Mutations in a nanobody designed against a DUF721 domain-containing protein

The target was a DUF721 domain-containing protein from the Patescibacteria group, or possibly one domain of it: MEELKTYLARYKNLKAPHASTIKLLIQTVNDECGITLIEKNVSIRQGGVVLSCHPTVRSELLQNSTHIISLLHKKYNVRISFIR

The starting nanobody, numbered sequentially rather than by an antibody scheme, was: QVQLQESGGGLVQAGGSLRLSCAASGITIRDHNMAWYRQTPGKQRERIAIIYSSGSTKYVDSVKGRFTISRDDAKNTMYLQMNSLIPEDTAVYYCNLGAVIDGEPELFWGRGTQVTVSS

Computed backbone of the complex, before any changes:
């Protein structure tokens, strides 16, 4: 039983890495830009954020990327190298 | 088809006031976040005020206390009341609306209205 619980905890972490980072990004973008992203719009790759969203949203987020990265660090101690 | 049309811009003396309007068509503004941006030549456009669907608002420091964003859902129109204008407020002002269309967030922009503040 203990071995199964440990395996399930490790599996859960592997299955959904970055879930809290993605939620904090979505919250920060909404609070600062008024843009309501959803989880499919965002993935984390090699320490950065990769956007999969409408070009009008993508263009605006890229223009604000330095500010968004700074707020994630300042408010939540989340380190993101880039938004693309 | 969503369209945003700004009006109310013009020439005003420093210390004066203007009220900008943004009339929306093709979408009901009540359930959406909306914002005012401004842009001076050679600079990146900046969001200066936002009104959330909840009615809460945020402002950048340079306009706090002088500018008020509001909306009238019955007229499907957003407003920006600009008081105590200074020459640094001279810019093209753009209306912005954020919506989720078929599960995809999208931004819509107006064509802009010129505000010129003379000293």
């Amino acid at each position: 039983m203990e071995e199964l619980k440990t395996y399930l905890a490790r599996y859960k972490n592997l299955k959904a890495p970055h879930a809290s980072t993605i939620k904090l990004l979505i919250q920060t973008v909404n609070d600062e830009c008024g843009i309501t992203l959803i989880e499919k719009n965002v993935s984390i790759r090699q320490g950065g954020v990769v956007l999969s969203c409408h070009p009008t949203v993508r263009s605006e987020l890229l223009q604000n990327s330095t500010h968004i990265i700074s707020l994630l660090h300042k408010k939540y101690n989340v380190r993101i190298s880039f938004i693309r | 088809q969503v369209q945003l049309q700004e009006s109310g811009g013009g020439l005003v003396q420093a210390g004066g006031s203007l009220r900008l309007s943004c009339a929306a068509s093709g979408i009901t503004i009540r359930d959406h976040n909306m914002a005012w941006y401004r842009q001076t030549p050679g600079k990146q456009r900046e969001r200066i005020a936002i009104i959330y669907s909840s009615g809460s608002t945020k402002y950048v420091d340079s306009v706090k206390g002088r500018f008020t964003i509001s909306r009238d859902d019955a007229k499907n129109t957003m407003y920006l009341q600009m008081n105590s204008l200074i020459p640094e407020d001279t810019a093209v002002y753009y209306c912005n609306l954020g919506a989720v269309i078929d599960g995809e967030p999208e931004l819509f922009w107006g064509r802009g209205t010129q505000v010129t503040v003379s000293s």

All structures and effects on binding described here were computed, not measured.

The first variant changed E to R at position 104 and E to L at position 106, both in the binder's CDR3, and was predicted to bind far worse than the starting design, the initial baseline. Both glutamates had rested against target H54, and E104 had also met target C53 and hydrogen-bonded to the H54 backbone. The variant could not be placed reliably, so its own contacts were unknown.

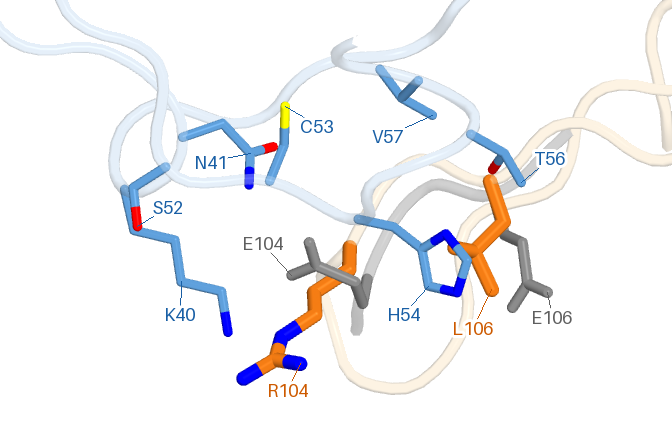
E to R at position 104 and E to L at position 106 are overlaid on the baseline pose, with old side chains gray, new ones orange, and target residues including C53 and H54 blue. These views use one predicted model apiece and draw its polar contacts as dashes; the text follows the consensus of the predictions, so the two can differ.

Changing Y to F at position 52 in CDR2 and L to I at position 107 in CDR3 decreased predicted affinity. Lacking the hydroxyl, F52 still touched target D31 but lost the hydrogen bonds to the N30 and D31 backbone. I107 kept the leucine's contacts with target I35, T56, V57 and E60, but not its backbone hydrogen bond to T56. Binder Y37 also stopped packing against target E60.

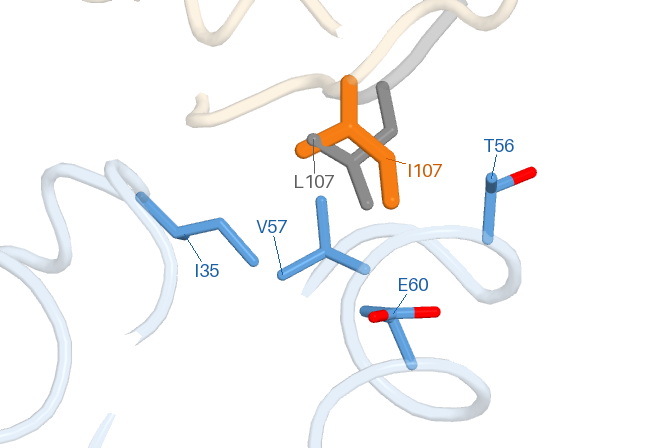
L to I at position 107 is shown with target I35, T56, V57 and E60.

Y to E at position 52 with L to W at position 107 was computed to be strongly unfavorable. No dependable model of the complex emerged. Glutamate may have been repelled by target D31 and E32, and tryptophan may have been too large for the leucine's site.

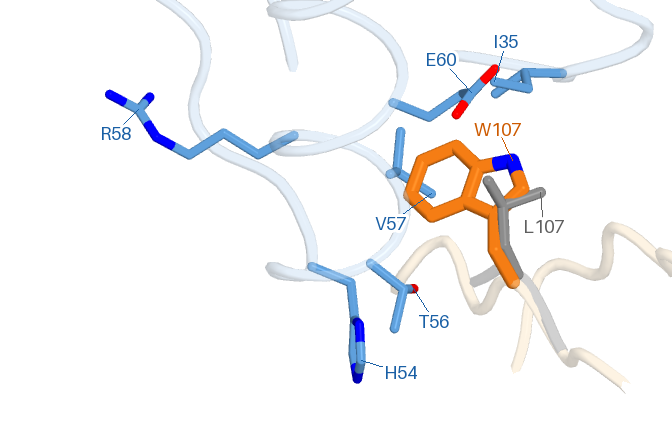
L to W at position 107 is overlaid on the baseline pose near target I35, T56, V57 and E60.

K to P at position 58 in CDR2, paired with G to N at position 103 in CDR3, was expected to hurt greatly. K58 had formed a salt bridge with target E32 and a hydrogen bond to the D31 backbone, neither of which a proline side chain can supply. G103 had only grazed target I38 and K40. The variant's binding mode was uncertain.

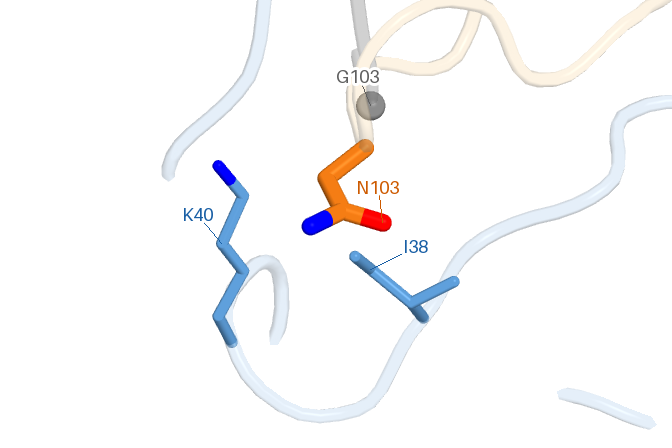
G to N at position 103 appears beside target I38 and K40.

With E to S at position 106 and L to F at position 107, predicted affinity decreased sharply. The original residues had covered target H54 and the neighboring I35, T56, V57 and E60. An aromatic ring may have fitted poorly there, although no trustworthy pose was available to show it.

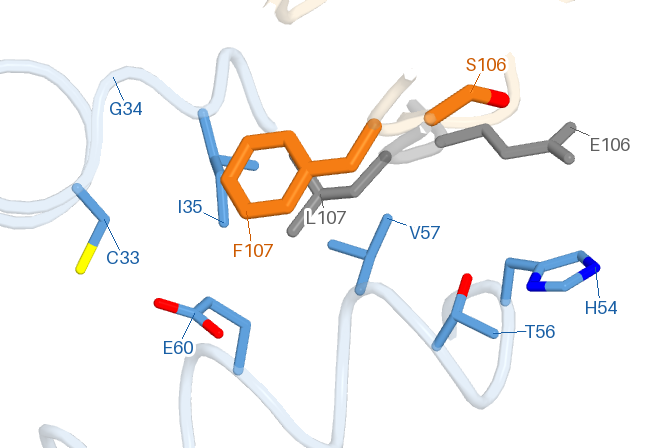
E to S at position 106 and L to F at position 107 are drawn with target I35, H54, T56 and V57.

V to T at position 100 and E to G at position 104, both in CDR3, were predicted to be harmless but no help, and were not kept. Neither residue at 100 held a stable contact. G104 gave up target C53 and H54 and only brushed I38 and N41. New contacts may have compensated: binder R47 hydrogen-bonded to the target C33 backbone, the binder G103 backbone bonded to target N41, and binder P105 met target I35.

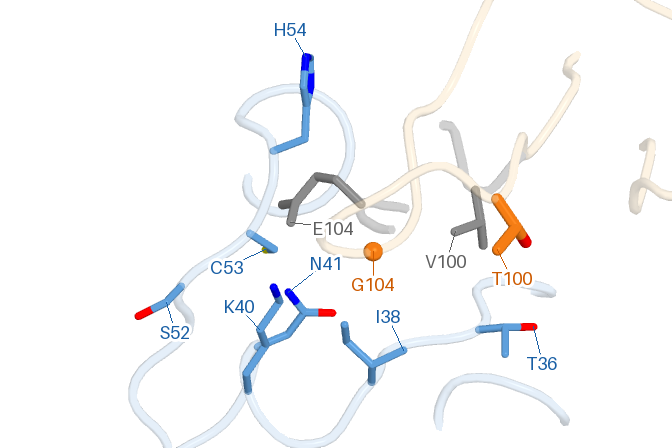
V to T at position 100 and E to G at position 104 are shown with target T36, N41, C53 and H54.

A variant carrying Y to F at position 52 and G to F at position 103 was predicted to bind worse. F52 again lacked the tyrosine's hydrogen bonds. F103 lay against target I38 and bonded through its backbone to K40, while binder V100 and P105 reached target T36 and V57, respectively. Against these gains, binder R47 lost its packing with target C33, and binder L107 lost its hold on target T56.

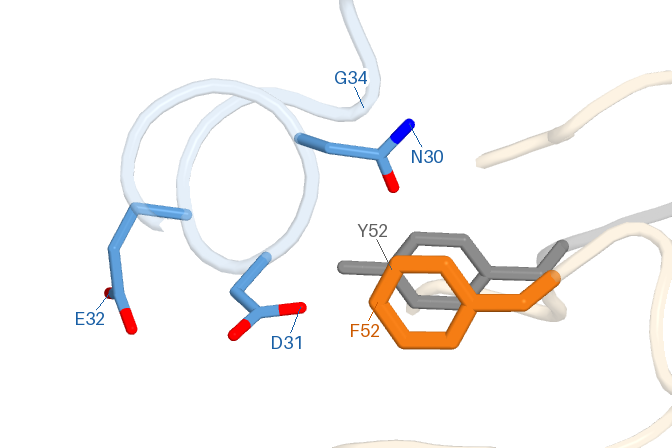
Y to F at position 52 is shown with target N30, D31, E32 and G34.

Y to F at position 52 combined with E to N at position 104 was computed to be unfavorable. F52 only skimmed target N30 and D31, and N104 exchanged target C53 and H54 for a faint contact with K40. Every variant with F52 had fared worse, suggesting that a hydrogen-bond donor mattered there, though the mutation was never tested alone.

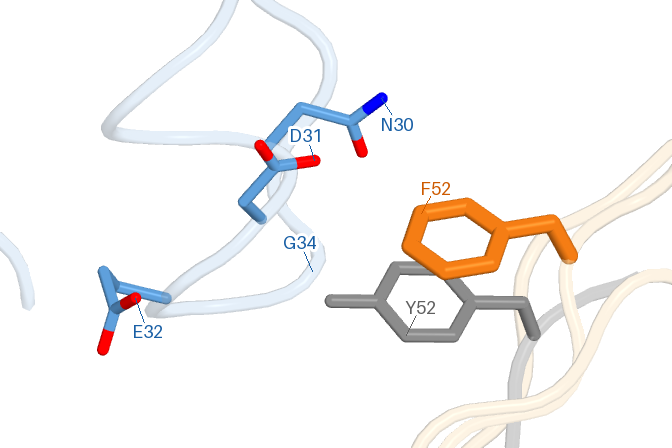
Target N30, D31, E32 and G34 are drawn around Y to F at position 52.

Y to G at position 52 and L to F at position 107 were together predicted to be very harmful. Glycine removed the ring that had rested on target N30 and D31, and phenylalanine again added bulk near target I35 and V57. Either could explain why no reliable complex was obtained.

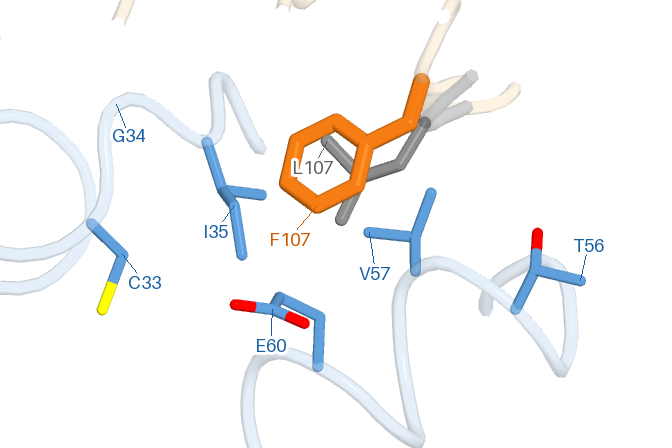
L to F at position 107 appears with target I35, T56, V57 and E60.

Mutating P to Q at position 105 and E to L at position 106 was expected to hurt severely. The proline had fitted against target T36, L37 and N41, and the glutamate against H54. Losing the rigid proline ring may have loosened CDR3, but the variant's placement was too uncertain to reveal its contacts.

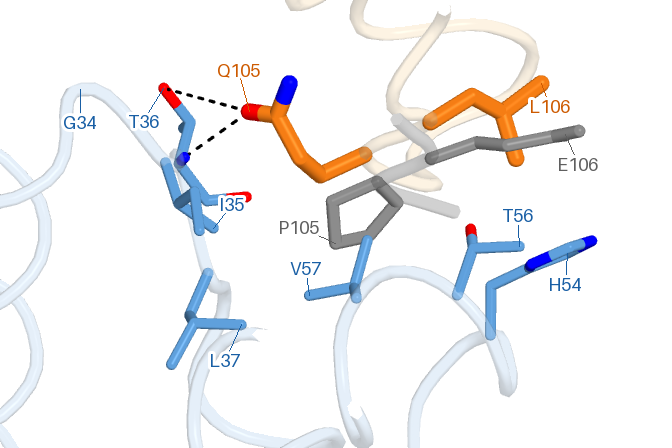
P to Q at position 105 and E to L at position 106 are shown with target T36, L37, H54 and V57.

Y to W at position 52 with E to W at position 104 greatly increased predicted affinity, and this variant became the baseline. W52 hydrogen-bonded to the side chain and backbone of target N30 and lay against D31, plausibly because indole, like tyrosine, combines a ring with a donor. W104 contacted target S52 and C53 instead of C53 and H54. Binder R47, V100 and G103 gained contacts with target C33, T36 and N41, respectively, while binder K58 lost its bonds to target D31 and E32, and binder P105 left target T36. Neither tryptophan could be credited separately.

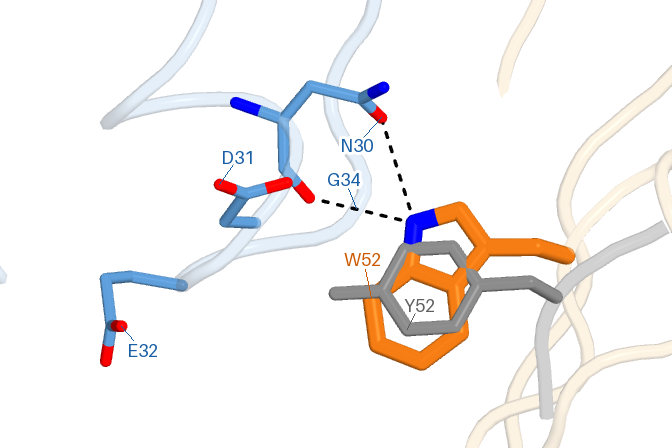
Y to W at position 52 is drawn with target N30, D31, E32 and G34.

S to D at position 54 in CDR2 and V to T at position 100 were predicted to be helpful, and both joined the baseline. Neither residue at binder position 54 contacted the target consistently, and T100 only grazed target T36, against which valine had packed, so the local contacts did not explain the gain. The effect may have been indirect. Binder N33 traded a hydrogen bond to target N30 for one to T36, and binder R47 gave up its bond to the target C33 backbone while gaining a salt bridge with E60 and a hydrogen bond to N64.

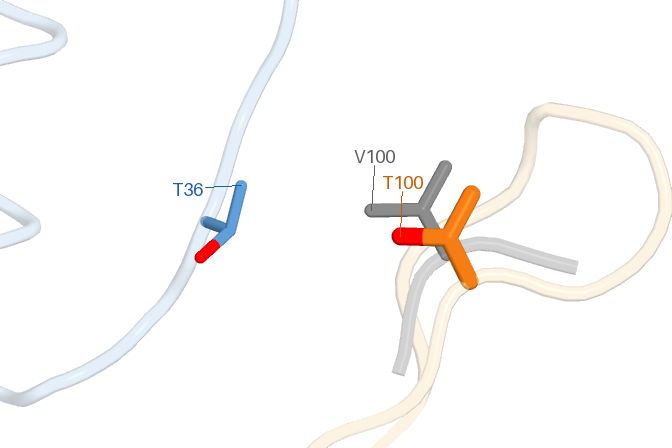
V to T at position 100 appears beside target T36.

I to T at position 50 in CDR2 and E to T at position 106 left predicted affinity essentially unchanged and were not retained. I50 had rested on target C33 and G34, whereas the smaller T50 only brushed G34. T106 stayed against target H54 without the glutamate's hydrogen bond, and binder R47 lost its bonds to target E60 and N64. The contacts did not show why these losses were tolerated.

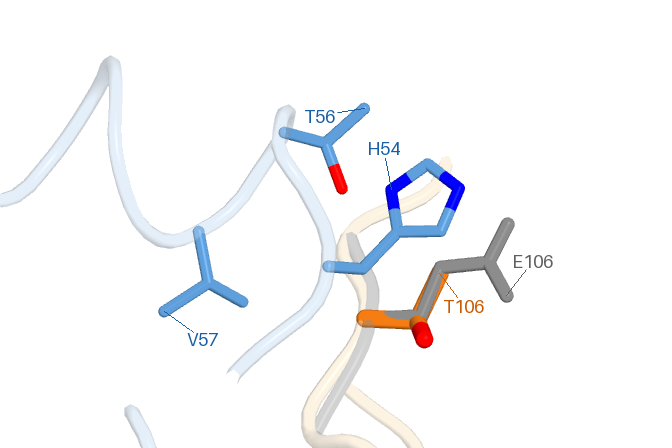
E to T at position 106 is shown with target H54, T56 and V57.

The variant with I to V at position 50 and P to V at position 105 was predicted to bind much worse. The shorter V50 scarcely reached target C33 and G34. In the baseline, P105 had met target L37, N41 and C53 and shared a backbone hydrogen bond with H54, but V105 contacted only V57. Binder G103 also lost its bond to target N41, while binder W104 and W109 reached target K40 and E60, respectively. This pattern suggested that CDR3 had shifted along the target.

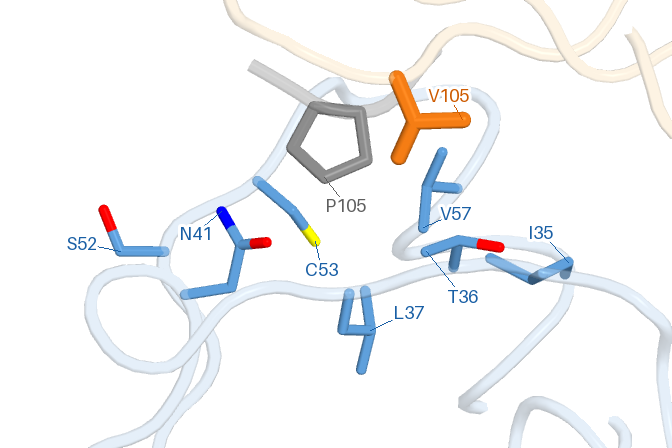
Target L37, N41, C53 and V57 are drawn around P to V at position 105.

G to E at position 103 together with E to S at position 106 was computed to be highly unfavorable. The G103 backbone had hydrogen-bonded to target N41, and E106 had both touched and hydrogen-bonded to target H54. No convincing binding mode was found. As with the earlier replacements at 103, the loop may have needed a backbone shape that glycine adopts most easily.

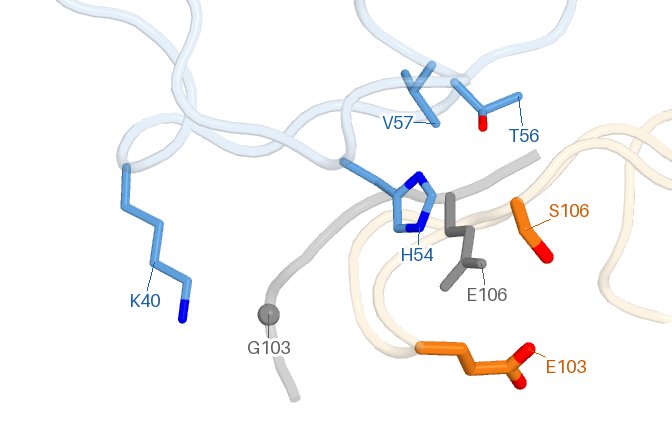
G to E at position 103 and E to S at position 106 appear with target K40, H54, T56 and V57.

With G to A at position 98 in CDR3 and E to I at position 106, predicted affinity increased, and both mutations were carried forward. G98 had made no lasting contact, whereas A98 reached target I35. I106 remained against target H54 but lacked the hydrogen bond. Binder W104 left target S52 and gained I38 and K40, and binder P105 regained target T36, while binder N33 and G103 lost their hydrogen bonds to target T36 and N41, respectively. The added nonpolar packing may have outweighed the lost bonds, though the two mutations were not separated.

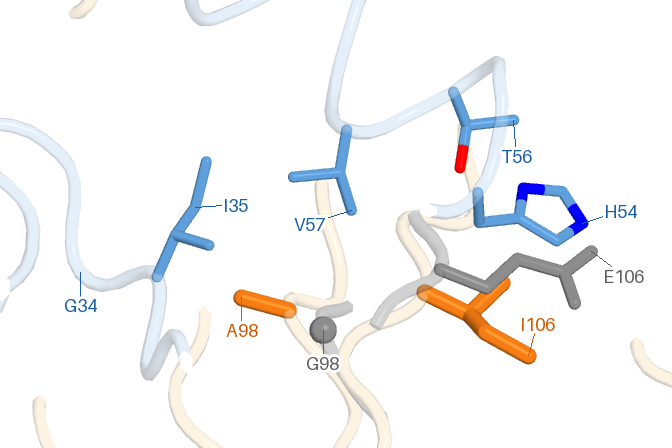
G to A at position 98 and E to I at position 106 are shown with target G34, I35, H54 and V57.

W to N at position 52 and P to M at position 105 were predicted to be very harmful. W52 had covered target N30, D31 and G34 and hydrogen-bonded to N30, while P105 had lain against target T36, L37, N41 and V57. The complex could not be modelled reliably. Asparagine offered a donor without the broad ring, and methionine lacked proline's rigidity, so either may have contributed.

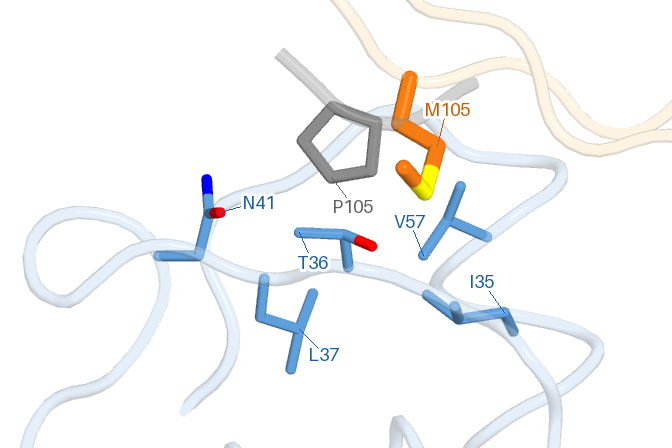
P to M at position 105 is drawn with target T36, L37, N41 and V57.

Changing W to Q at position 52 and L to Q at position 107 caused a large decrease in predicted affinity. Flexible polar side chains replaced the ring beside target N30 and D31 and the leucine beside target I35 and V57. Packing probably suffered, although the variant gave no dependable pose to confirm it.

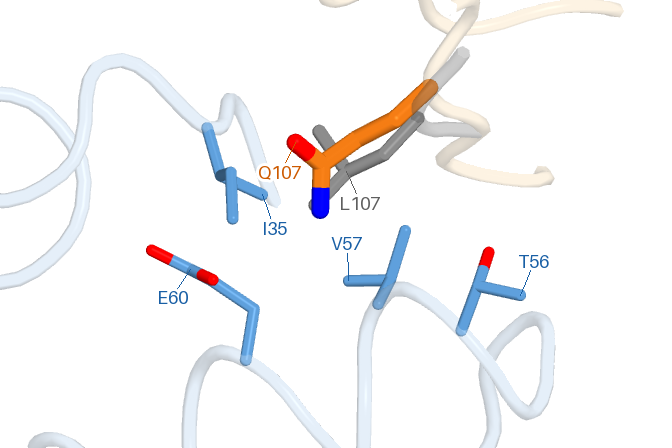
L to Q at position 107 appears with target I35, T56, V57 and E60.

The best design overall carried W52, D54, A98, T100, W104 and I106. It was predicted to bind far better than the starting nanobody, with a confidently modelled interface, and its sequence was: QVQLQESGGGLVQAGGSLRLSCAASGITIRDHNMAWYRQTPGKQRERIAIIWSDGSTKYVDSVKGRFTISRDDAKNTMYLQMNSLIPEDTAVYYCNLAATIDGWPILFWGRGTQVTVSS

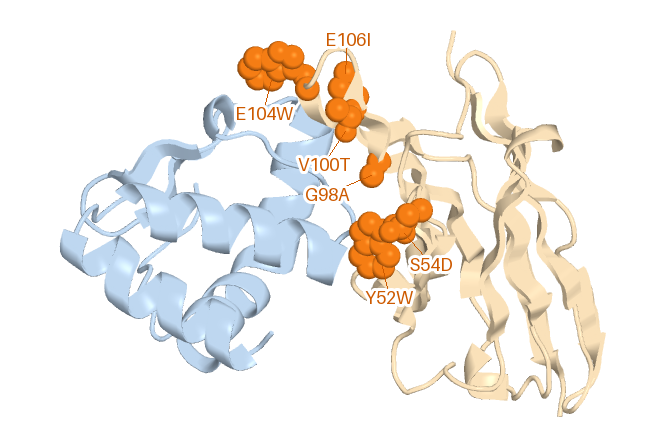
The whole final complex is shown with the target pale blue, the binder pale orange, and side chains that differ from the start as orange spheres.

Against this target, the predictions favored an aromatic hydrogen-bond donor at binder position 52, facing target N30 and D31, and a largely nonpolar CDR3 surface. That surface placed leucine at 107 against target I35, T56, V57 and E60, proline at 105 against T36, L37, N41 and V57, alanine at 98 against I35, tryptophan at 104 against I38 and K40, and isoleucine at 106 against H54. Binder I50 covered target C33 and G34. Around these, the favored design kept basic and polar partners for the target's acidic residues, with binder Y37, R45 and R47 engaging target E60, and binder K58 engaging target E32.

The predictions disfavored variants that removed the ring or the donor at binder position 52, put proline at 58, or replaced G103, P105 or L107, even when the leucine became isoleucine. Positions 104 and 106 appeared more adaptable, although variants with arginine or asparagine at 104, or leucine or serine at 106, fared worse. Because every mutation came in a pair, these preferences at individual positions remained inferences.